Computed optimization of a minibinder against the histone deacetylase complex subunit SAP18

The surface of SAP18 covered by this 90-residue minibinder was made almost entirely of strands and loops, with greasy patches set among charged side chains. All structures and binding effects described here were computed from structure-based predictions; none was measured.

Target, SAP18 from Protostomia: MASGALESMIVEEKPEPEKPVDREKTCPLLLRVFCSTGRHHNVMEYSRGNVPANELQIYTWMDATLREITSLVKDVNPEAKRKGTYFDFALVFPDMRNAGYRMREIGTTCSGQKGADDGKTLSQCRFCIGDYMDISITPPKQAMPLRRNRRPY
Starting binder: MKIFKHLKKFVKILKSLKKNEGKKEVEVEIDGLVAKAVYAKNIGMAIMDIYEKTDDPKHPRLLYTIWINKKNEVFLYDEENKKIYEIILE

Structure prediction before any mutation:
């Protein structure tokens, strides 16, 4: 066994991707996602070492679209699978003017419907490693009215 | 390089994590290196970040990232040299 553990392994240098992301050969990035019903979190909940509760960690690449991220959120939040549910995306990042964070809306998707923002990629949204993603999830209203029991006895 | 002494063990940890799908994170310290590994269920990959401790324990230095893709090919990213290597095990 050679020093450095190289005898048991063959290490081959790979060219780095220069064009579209080759997901098989590109290290995934961590996207830190925070969801809330009907509203975004207050930006003051974000700071170094402090974030809202219930962080969703998504591994993906810079070519991920808002539609793709929507699907991933629906996998862990069955309530969000409802047709007509809106997803309002924002990035949260340091504010150079203040000692806090800023929130910037980047697009909206809807379950079961095509939208203009579906194809926006993280790259197109100017996502930077370390940014947080805040998603406001708005379910549709129930179509069926609330009723009292059919049989009062 | 400390990483190369332990590369086979780190890869074994990653392969086990991917195979089991059940654990989200593994943290182990070996020879001053701290390895944090997760199974990224949404992409079917296991990913390990390998850090060197610094004088500030809140800011360890990331040295390498190792991941196993969907085809079970293993790659290493060297943060210092900005190079990707494929790790081929027999």
């Amino acid at each position: 066994m050679a020093s450095g553990a190289l005898e048991s392994m063959i290490v081959e240098e790979k060219p780095e991707p220069e064009k579209p992301v080759d997901r098989e050969k590109t290290c995934p990035l961590l996207l830190r996602v925070f969801c809330s019903t009907g509203r975004h979190h207050n930006v003051m909940e974000y700071s170094r070492g402090n974030v809202p509760a219930n962080e969703l960690q998504i591994y993906t690449w810079m070519d991920a679209t808002l539609r793709e991220i929507t699907s991933l959120v629906k996998d862990v939040n069955p309530e969000a699978k409802r047709k007509g549910t809106y997803f309002d995306f924002a990035l949260v990042f340091p504010d150079m003017r203040n000692a806090g964070y800023r929130m910037r809306e980047i697009g909206t998707t809807c379950s079961g419907q095509k939208g203009a923002d579906d194809g926006k990629t993280l790259s197109q949204c100017r996502f930077c490693i370390g940014d947080y993603m805040d998603i406001s999830i708005t379910p549709p209203k129930q179509a069926m009215p609330l009723r009292r029991n059919r049989r009062p006895y | 390089m400390k990483i190369f002494k332990h590369l086979k063990k780190f890869v074994k940890i990653l392969k086990s994590l991917k195979k089991n799908e059940g654990k989200k994170e593994v943290e182990v310290e070996i020879d001053g290196l701290v390895a944090k590994a997760v199974y990224a269920k949404n992409i079917g990959m296991a990913i390990m970040d390998i850090y060197e401790k610094t004088d500030d324990p809140k800011h360890p230095r990331l040295l390498y990232t190792i991941w196993i893709n969907k085809k079970n090919e293993v790659f290493l990213y060297d943060e210092e040299n900005k190079k990707i290597y494929e790790i081929i095990l027999e």

Three stretches of the target formed most of the site. Along the first, Met9 to Lys14, the binder's last strand paired backbone to backbone with Ile10, Glu12 and Lys14, while its Tyr85 covered Val11, Glu12 and Glu13 and its Lys83 formed a salt bridge with Glu13. Over the second, Glu24 to Pro28, lay the binder's Trp67, Thr65, Met45 and Lys71. The third centered on the target's Tyr59, which met the binder's Val38, Ala40, Ile43 and Ile47, with the target's Trp61 and Leu72 close by. The starting binder was the first parent.

1. With H59A, T65V and E86K, the predicted affinity of the binder for the target stayed about where it was, and the parent was kept. Position 59, in a loop, touched nothing steadily before or after. Val65 still covered the target's Cys27. In the last strand, Glu86 had bridged to the target's Lys14 beside the like-charged Glu12; Lys86 lost both contacts. The lost attraction and lost repulsion may have roughly cancelled.

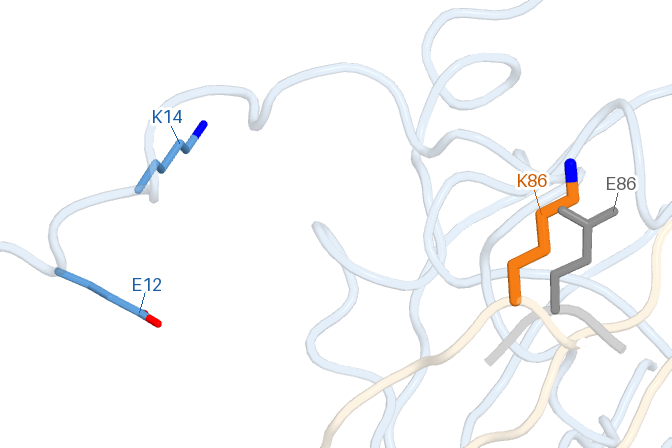
Close-up of E86K, with the old side chain gray, the new one orange and the target's Glu12 and Lys14 blue. Each close-up shows one of several predicted models, with close polar atoms joined by dashes; some don't hold up in repeat predictions, and the text doesn't count them.

2. The V38I, E86K and I87E edits were predicted to compromise affinity for the target, so the parent stayed. Ile38 still rested on the target's Tyr59. Lys86 again gave up the contacts with Glu12 and Lys14, and Glu87 lost the contact Ile87 had made with the target's Met9. The pose also shifted, freeing the binder's Leu7, Lys8 and Leu89 from Met9. A charged side chain probably suited that greasy neighbor poorly.

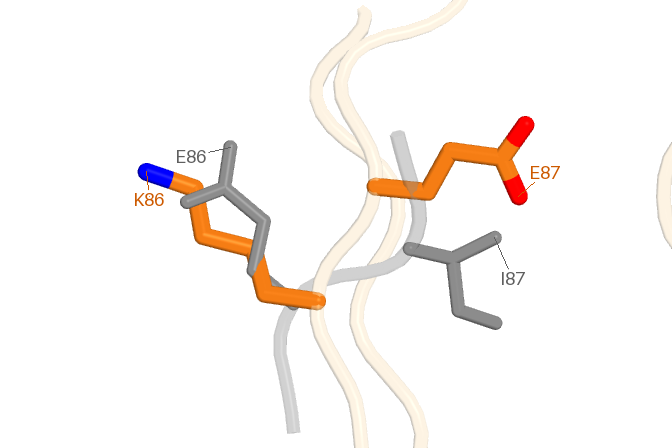
Close-up of E86K and I87E, with the old binder laid onto the new pose and no target residue close enough to be drawn.

3. Within the binder, the N42V, I47W and E86S changes greatly decreased its predicted affinity for the target, and the parent was retained. In the parent, Asn42 hydrogen-bonded to the backbone of the target's Tyr59 and touched Leu72, while Ile47 covered Pro28 and Tyr59. The variant's placement on the target was too uncertain for its contacts to be read, so they cannot explain the loss.

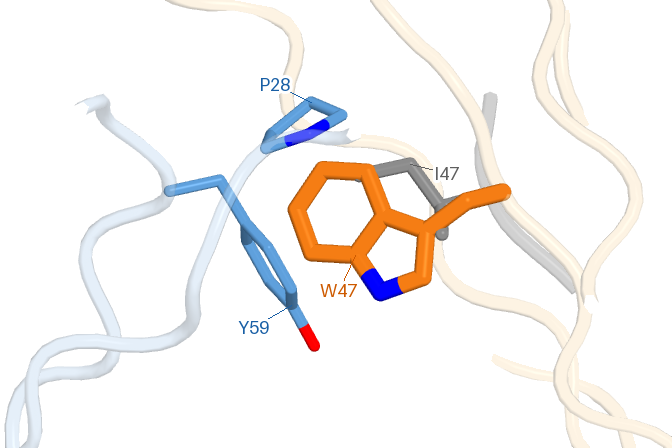
Close-up of I47W, with the variant laid onto the earlier design's pose and the target's Pro28 and Tyr59 drawn.

4. Under F4N, I47V and W67M, the interface with the target was modelled as about equally strong, and the parent did not change. Asn4 lost the first helix's contact with the target's Leu6. Val47 kept Pro28 but not Tyr59, and Met67 exchanged Thr26, Cys27 and Pro28 for Lys25. In the shifted pose, the binder's Tyr77 gained Cys27 and a hydrogen bond to the backbone of Lys25, which may have offset the losses.

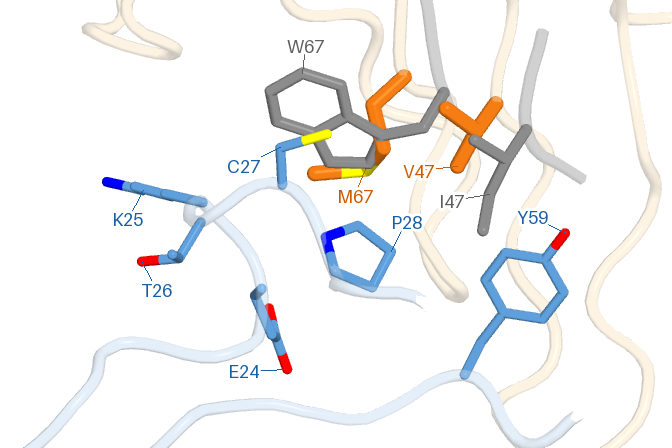
Close-up of W67M and I47V, with the target's Glu24, Lys25, Thr26, Cys27, Pro28 and Tyr59 drawn.

5. Once the binder acquired N42F, K82R and E86R, its complex with the target was expected to be about as stable as before; the parent remained. Phe42 touched the target's Leu72 and Asp75 but lost the hydrogen bond to the backbone of Tyr59. Position 82 had no steady contact either way. Arg86, like Lys86 earlier, lost Lys14, whose charge it shares. The contacts do not single out a reason for the even result.

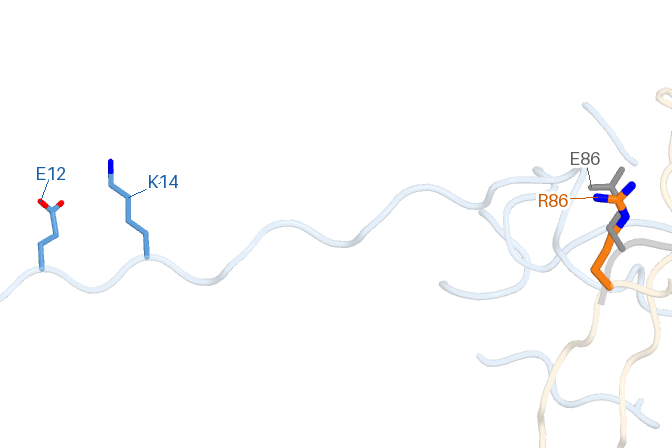
Close-up of E86R, with the target's Glu12 and Lys14 drawn.

6. With the parent as the baseline, K8R, A40M and Y85F were predicted to lower affinity for the target by a large margin, and none was carried forward. Arg8 lost the target's Met9. Met40 held Tyr59 and added Pro28. Phe85, in the last strand, lost all of Tyr85's contacts with Val11, Glu12 and Glu13 as the pose shifted. Losing the tyrosine's polar hydroxyl beside two glutamates may have contributed.

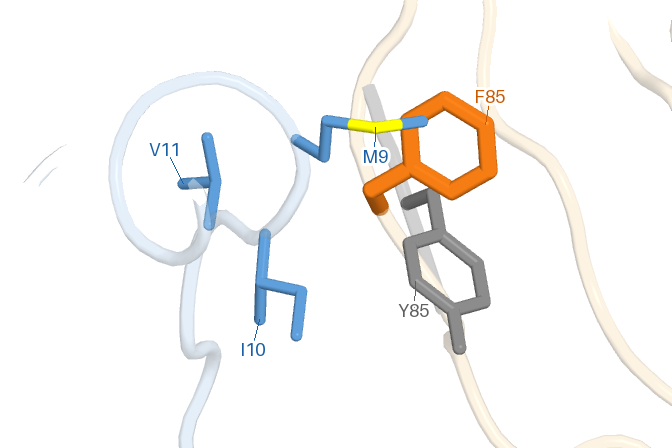
Close-up of Y85F, with the old binder laid onto the new pose and the target's Met9, Ile10 and Val11 drawn.

7. With K9E, N42H and H59L, the predicted affinity of the binder for the target rose by a large margin, and this variant became the parent. Glu9 touched nothing steadily. His42 kept Asn42's hydrogen bond to the backbone of Tyr59 and its contact with Leu72, and also covered Tyr59 itself. Leu59 reached the target's Arg48 and Gly49, where His59 had made no steady contact. Histidine probably helped by combining a polar group with an aromatic ring, though the edits were not separated.

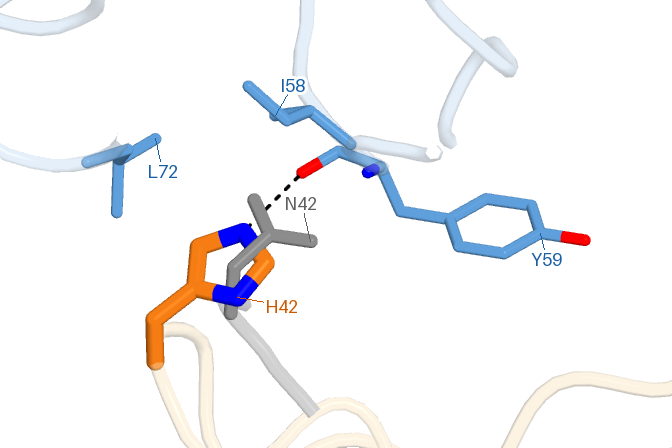
Close-up of N42H, with the target's Ile58, Tyr59 and Leu72 drawn.

8. The M45S, I47F and Y77W edits were predicted to compromise affinity for the target severely, leaving the parent in place. Met45 had covered the target's Glu24 and Trp61; Ser45 only grazed Pro28. Phe47 kept Pro28 and Tyr59, but Trp77 lost Tyr77's contact with Cys27. The small, polar serine was probably a poor substitute for methionine beside Trp61.

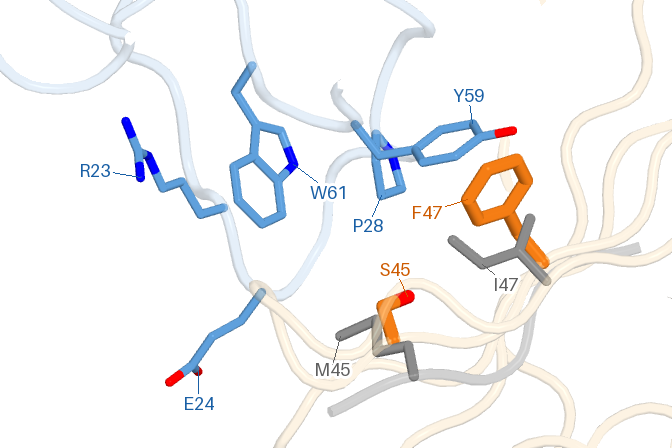
Close-up of I47F and M45S, with the target's Arg23, Glu24, Pro28, Tyr59 and Trp61 drawn.

9. Within the binder, the F4R, V38Y and I88R changes decreased its predicted affinity for the target, and the parent was unchanged. Arg4 made only slight contact with Val11, and Tyr38 stayed on Tyr59. In the last strand, Arg88 paired with the backbone of Ile10 and gained a salt bridge with Glu12, but it also came near the like-charged Lys14. That repulsion may have offset some of the gain.

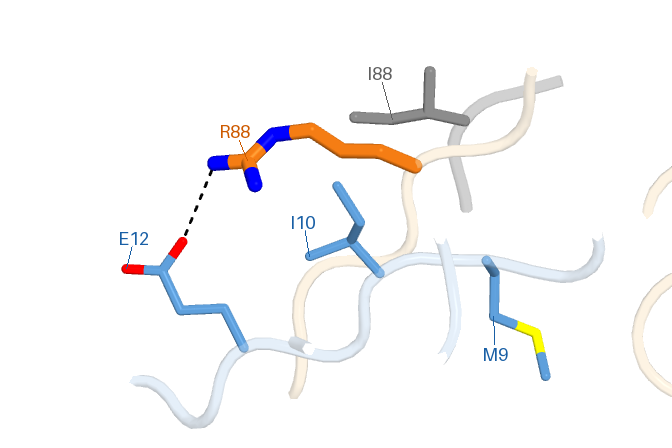
Close-up of I88R, with the target's Met9, Ile10 and Glu12 drawn.

10. Under I47V, K58R and L59V, the interface with the target was predicted to be neither clearly stronger nor clearly weaker, so the parent stood. Val47 held both Pro28 and Tyr59. Arg58 only skimmed Gly49 and Asn50, where Lys58 had a firmer contact and a hydrogen bond. Val59 kept Arg48 but lost Gly49. Valine's smaller greasy side chain was apparently enough at position 47.

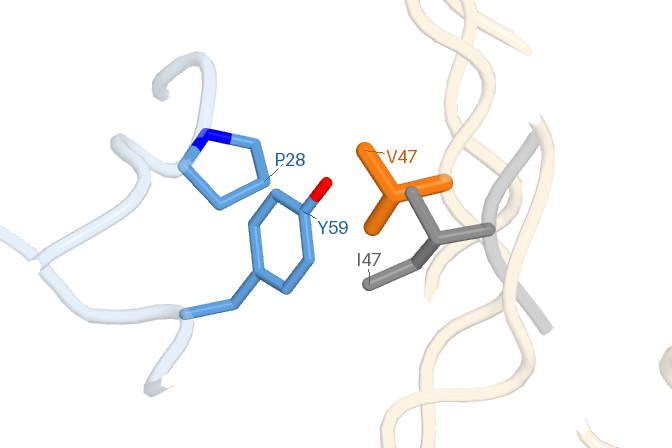
Close-up of I47V, with the target's Pro28 and Tyr59 drawn.

11. Once the binder acquired K58Q, I87S and E90D, its complex with the target was expected to be less stable, and the parent was retained. Gln58 lost Gly49 and Asn50, Ser87 lost a faint contact with Met9, and Asp90 lost Glu7. The pose shifted too, and the hydrogen bond from the binder's Asp49 to Tyr59 disappeared. The shorter, polar serine was probably less suited to Met9 than isoleucine.

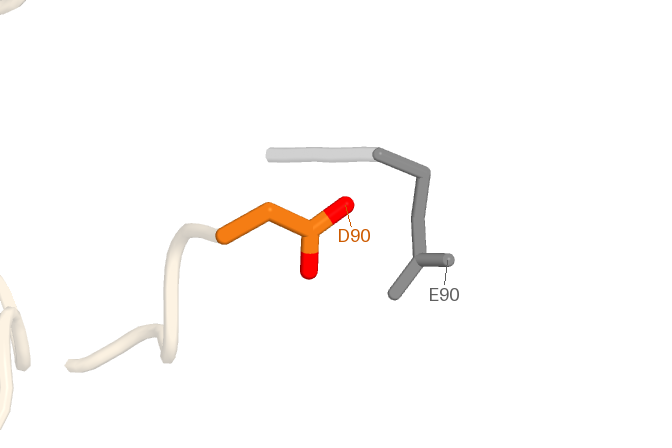
Close-up of E90D, with the old binder laid onto the new pose and no target residue close enough to be drawn.

12. With the parent as the baseline, T65W, I84N and I87M were predicted to lower affinity for the target greatly, and the parent was kept. Trp65 still covered Cys27. Asn84 retained only a slight contact with Lys25, where Ile84 had also brushed Glu12, Glu13 and Cys27. Met87 had no steady contact. In the shifted pose, Asp49 lost Tyr59 and Asn69 lost its hydrogen bond with Glu24. These combined losses fit the decline without isolating its source.

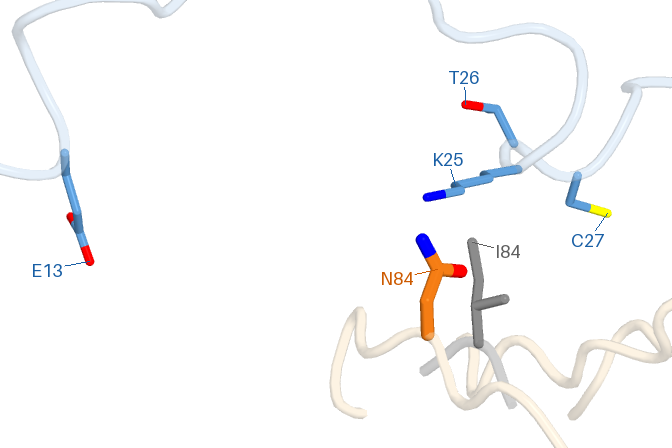
Close-up of I84N, with the target's Glu13, Lys25, Thr26 and Cys27 drawn.

13. With I47V, F75Y and E79Y, the predicted affinity of the binder for the target rose plainly, and this variant became the parent. Val47 again covered Pro28 and Tyr59, and Tyr75 stayed on Lys25 as Phe75 had. Tyr79, in a loop, gained the target's Ile129, which Glu79 had not touched. His42 also reached Ile58. The new aromatic contact at position 79 may have helped, but it was not tested alone.

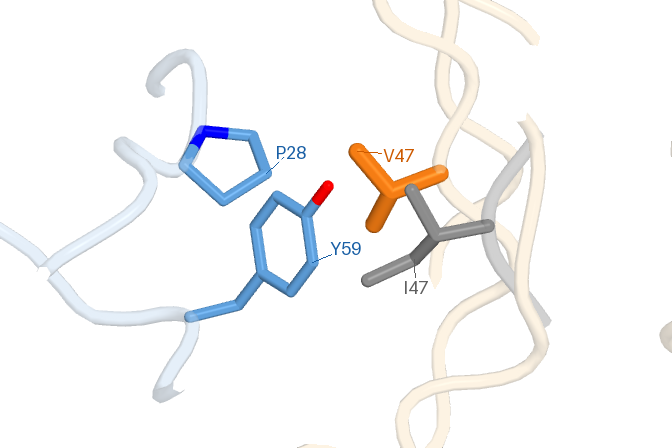
Close-up of I47V, with the target's Pro28 and Tyr59 drawn.

14. The F4M, A40I and E90R edits were predicted to compromise affinity for the target, so the parent stayed. Met4 kept only a light touch on Val11. Ile40 remained on Tyr59, yet His42 lost Ile58 and Tyr59, and Ile43 lost Tyr59. Arg90 kept its backbone pairing with Ser8 and its contact with Ile10. The bulkier isoleucine may have crowded the area around Tyr59.

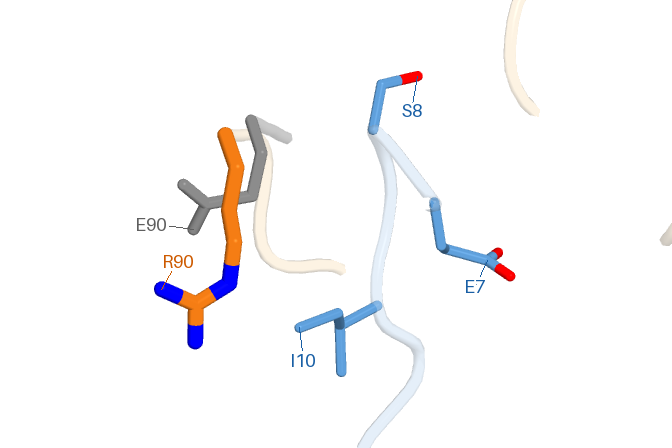
Close-up of E90R, with the target's Glu7, Ser8 and Ile10 drawn.

15. Within the binder, the V38T, E86Y and L89F changes did not appreciably alter its predicted affinity for the target, and the parent did not change. Thr38 stayed on Tyr59, and Phe89 stayed on Met9. Tyr86 kept the backbone pairing with Glu12 and still covered Lys14, but without a salt bridge. Contact with Lys14 through an uncharged side chain was apparently sufficient here.

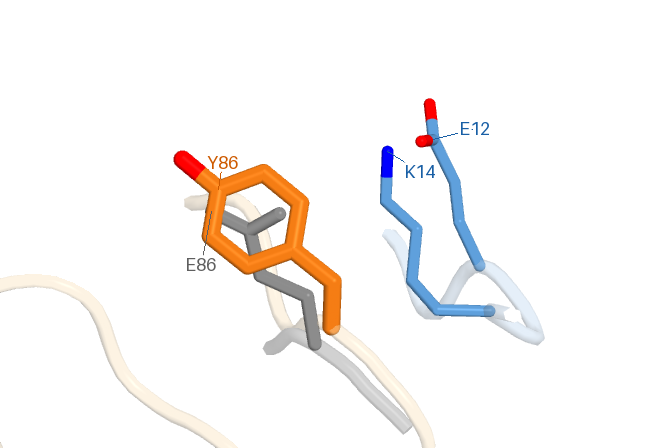
Close-up of E86Y, with the target's Glu12 and Lys14 drawn.

16. Under K58P, Y77L and Y85L, the interface with the target was predicted to be far weaker, and the parent remained. Pro58 lost Gly49 and the hydrogen bond to Asn50. Leu77 still met Cys27. Leu85 kept Val11 and Glu13 but lost Glu12. Leucine has neither the ring nor the hydroxyl of tyrosine, which may have mattered at position 85.

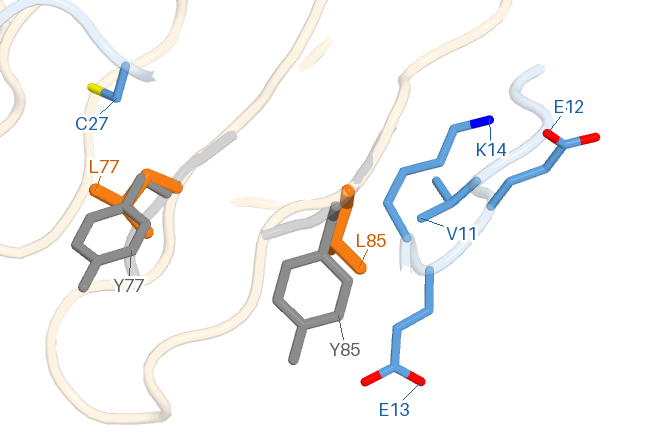
Close-up of Y85L and Y77L, with the target's Val11, Glu12, Glu13, Lys14 and Cys27 drawn.

17. Once the binder acquired M45R, V47I and W67V, its complex with the target was expected to be much less stable, and the edits were dropped. Arg45 gained a salt bridge with Glu24 and a hydrogen bond to the backbone of Arg23, while keeping Trp61. Ile47 held Pro28 and Tyr59. Val67, however, kept only Pro28, losing Thr26 and Cys27. Valine was probably too small to replace tryptophan's broad cover.

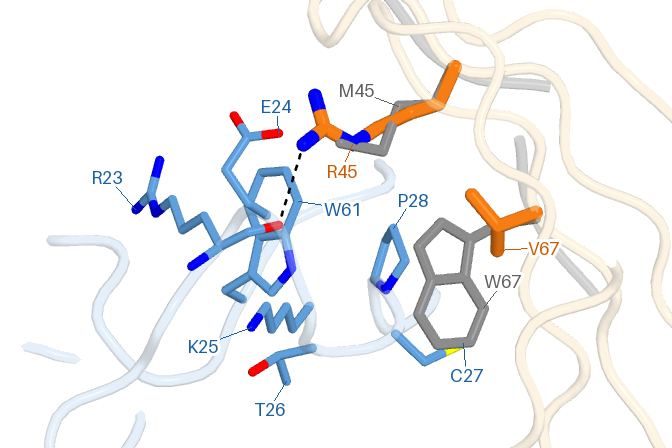
Close-up of M45R and W67V, with the target's Arg23, Glu24, Lys25, Thr26, Cys27, Pro28 and Trp61 drawn.

18. With the parent as the baseline, D49E, W67M and Y75F kept predicted affinity for the target at about the same level, and the parent stood. Glu49 preserved the hydrogen bond to Tyr59 and added Leu30. Met67 held Thr26, Cys27 and Pro28 and added Lys25, which Phe75 also still covered. Keeping these main contacts probably accounts for the even result.

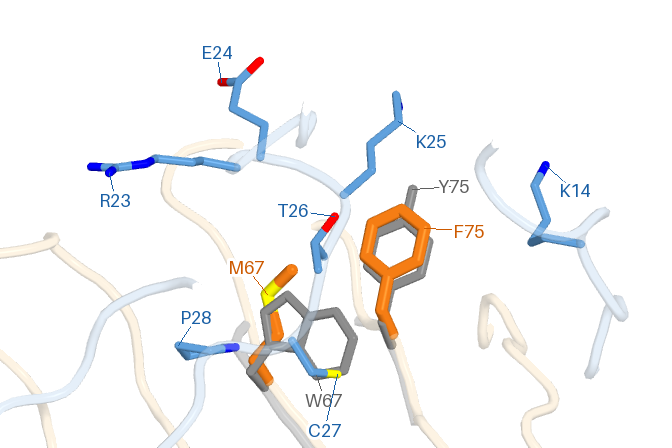
Close-up of W67M and Y75F, with the target's Lys14, Arg23, Glu24, Lys25, Thr26, Cys27 and Pro28 drawn.

The best design overall was the variant from paragraph 13, predicted to bind far more strongly than the starting binder. It carried K9E, N42H, I47V, H59L, F75Y and E79Y.

Final binder: MKIFKHLKEFVKILKSLKKNEGKKEVEVEIDGLVAKAVYAKHIGMAVMDIYEKTDDPKLPRLLYTIWINKKNEVYLYDYENKKIYEIILE

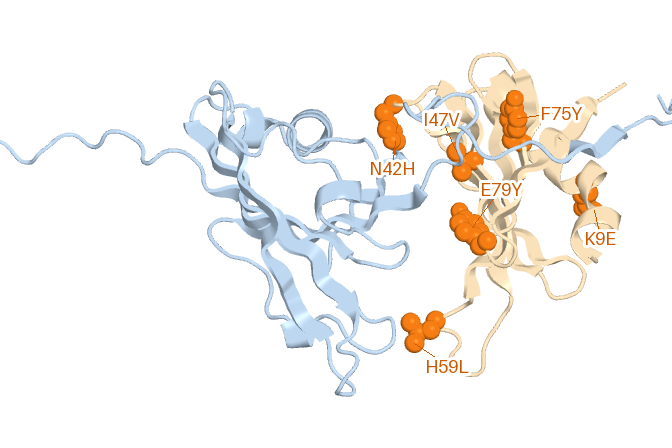
The whole final complex, with the target pale blue, the binder pale orange and the side chains that differ from the start shown as orange spheres.

For this target, the predictions favored a binder whose last strand pairs with the stretch from Ser8 to Lys14. Tyrosine at position 85 was the safest choice there, since both replacements came in much weaker variants. Greasy side chains at 84, 87 and 88 also looked worth keeping. Position 86 was more forgiving: lysine, arginine and tyrosine each appeared in a variant that held its level.

Around Tyr59, the predictions favored histidine at 42, a small residue at 40 and valine at 47; tryptophan and phenylalanine at 47 appeared only in much weaker variants. Over Glu24 to Pro28, they favored methionine at 45 and a broad side chain at 67, where methionine could stand in for tryptophan but valine came with a large loss. Leucine at 59 and tyrosine at 79 added contacts at the edges, and lysine or arginine at 58 looked safer than glutamine or proline.

The main things to avoid were polar or charged replacements on the greasy face of the last strand, extra bulk at 40, and loss of cover over Cys27 and Trp61. Because every variant combined three edits, these remain leanings at individual positions, not isolated effects.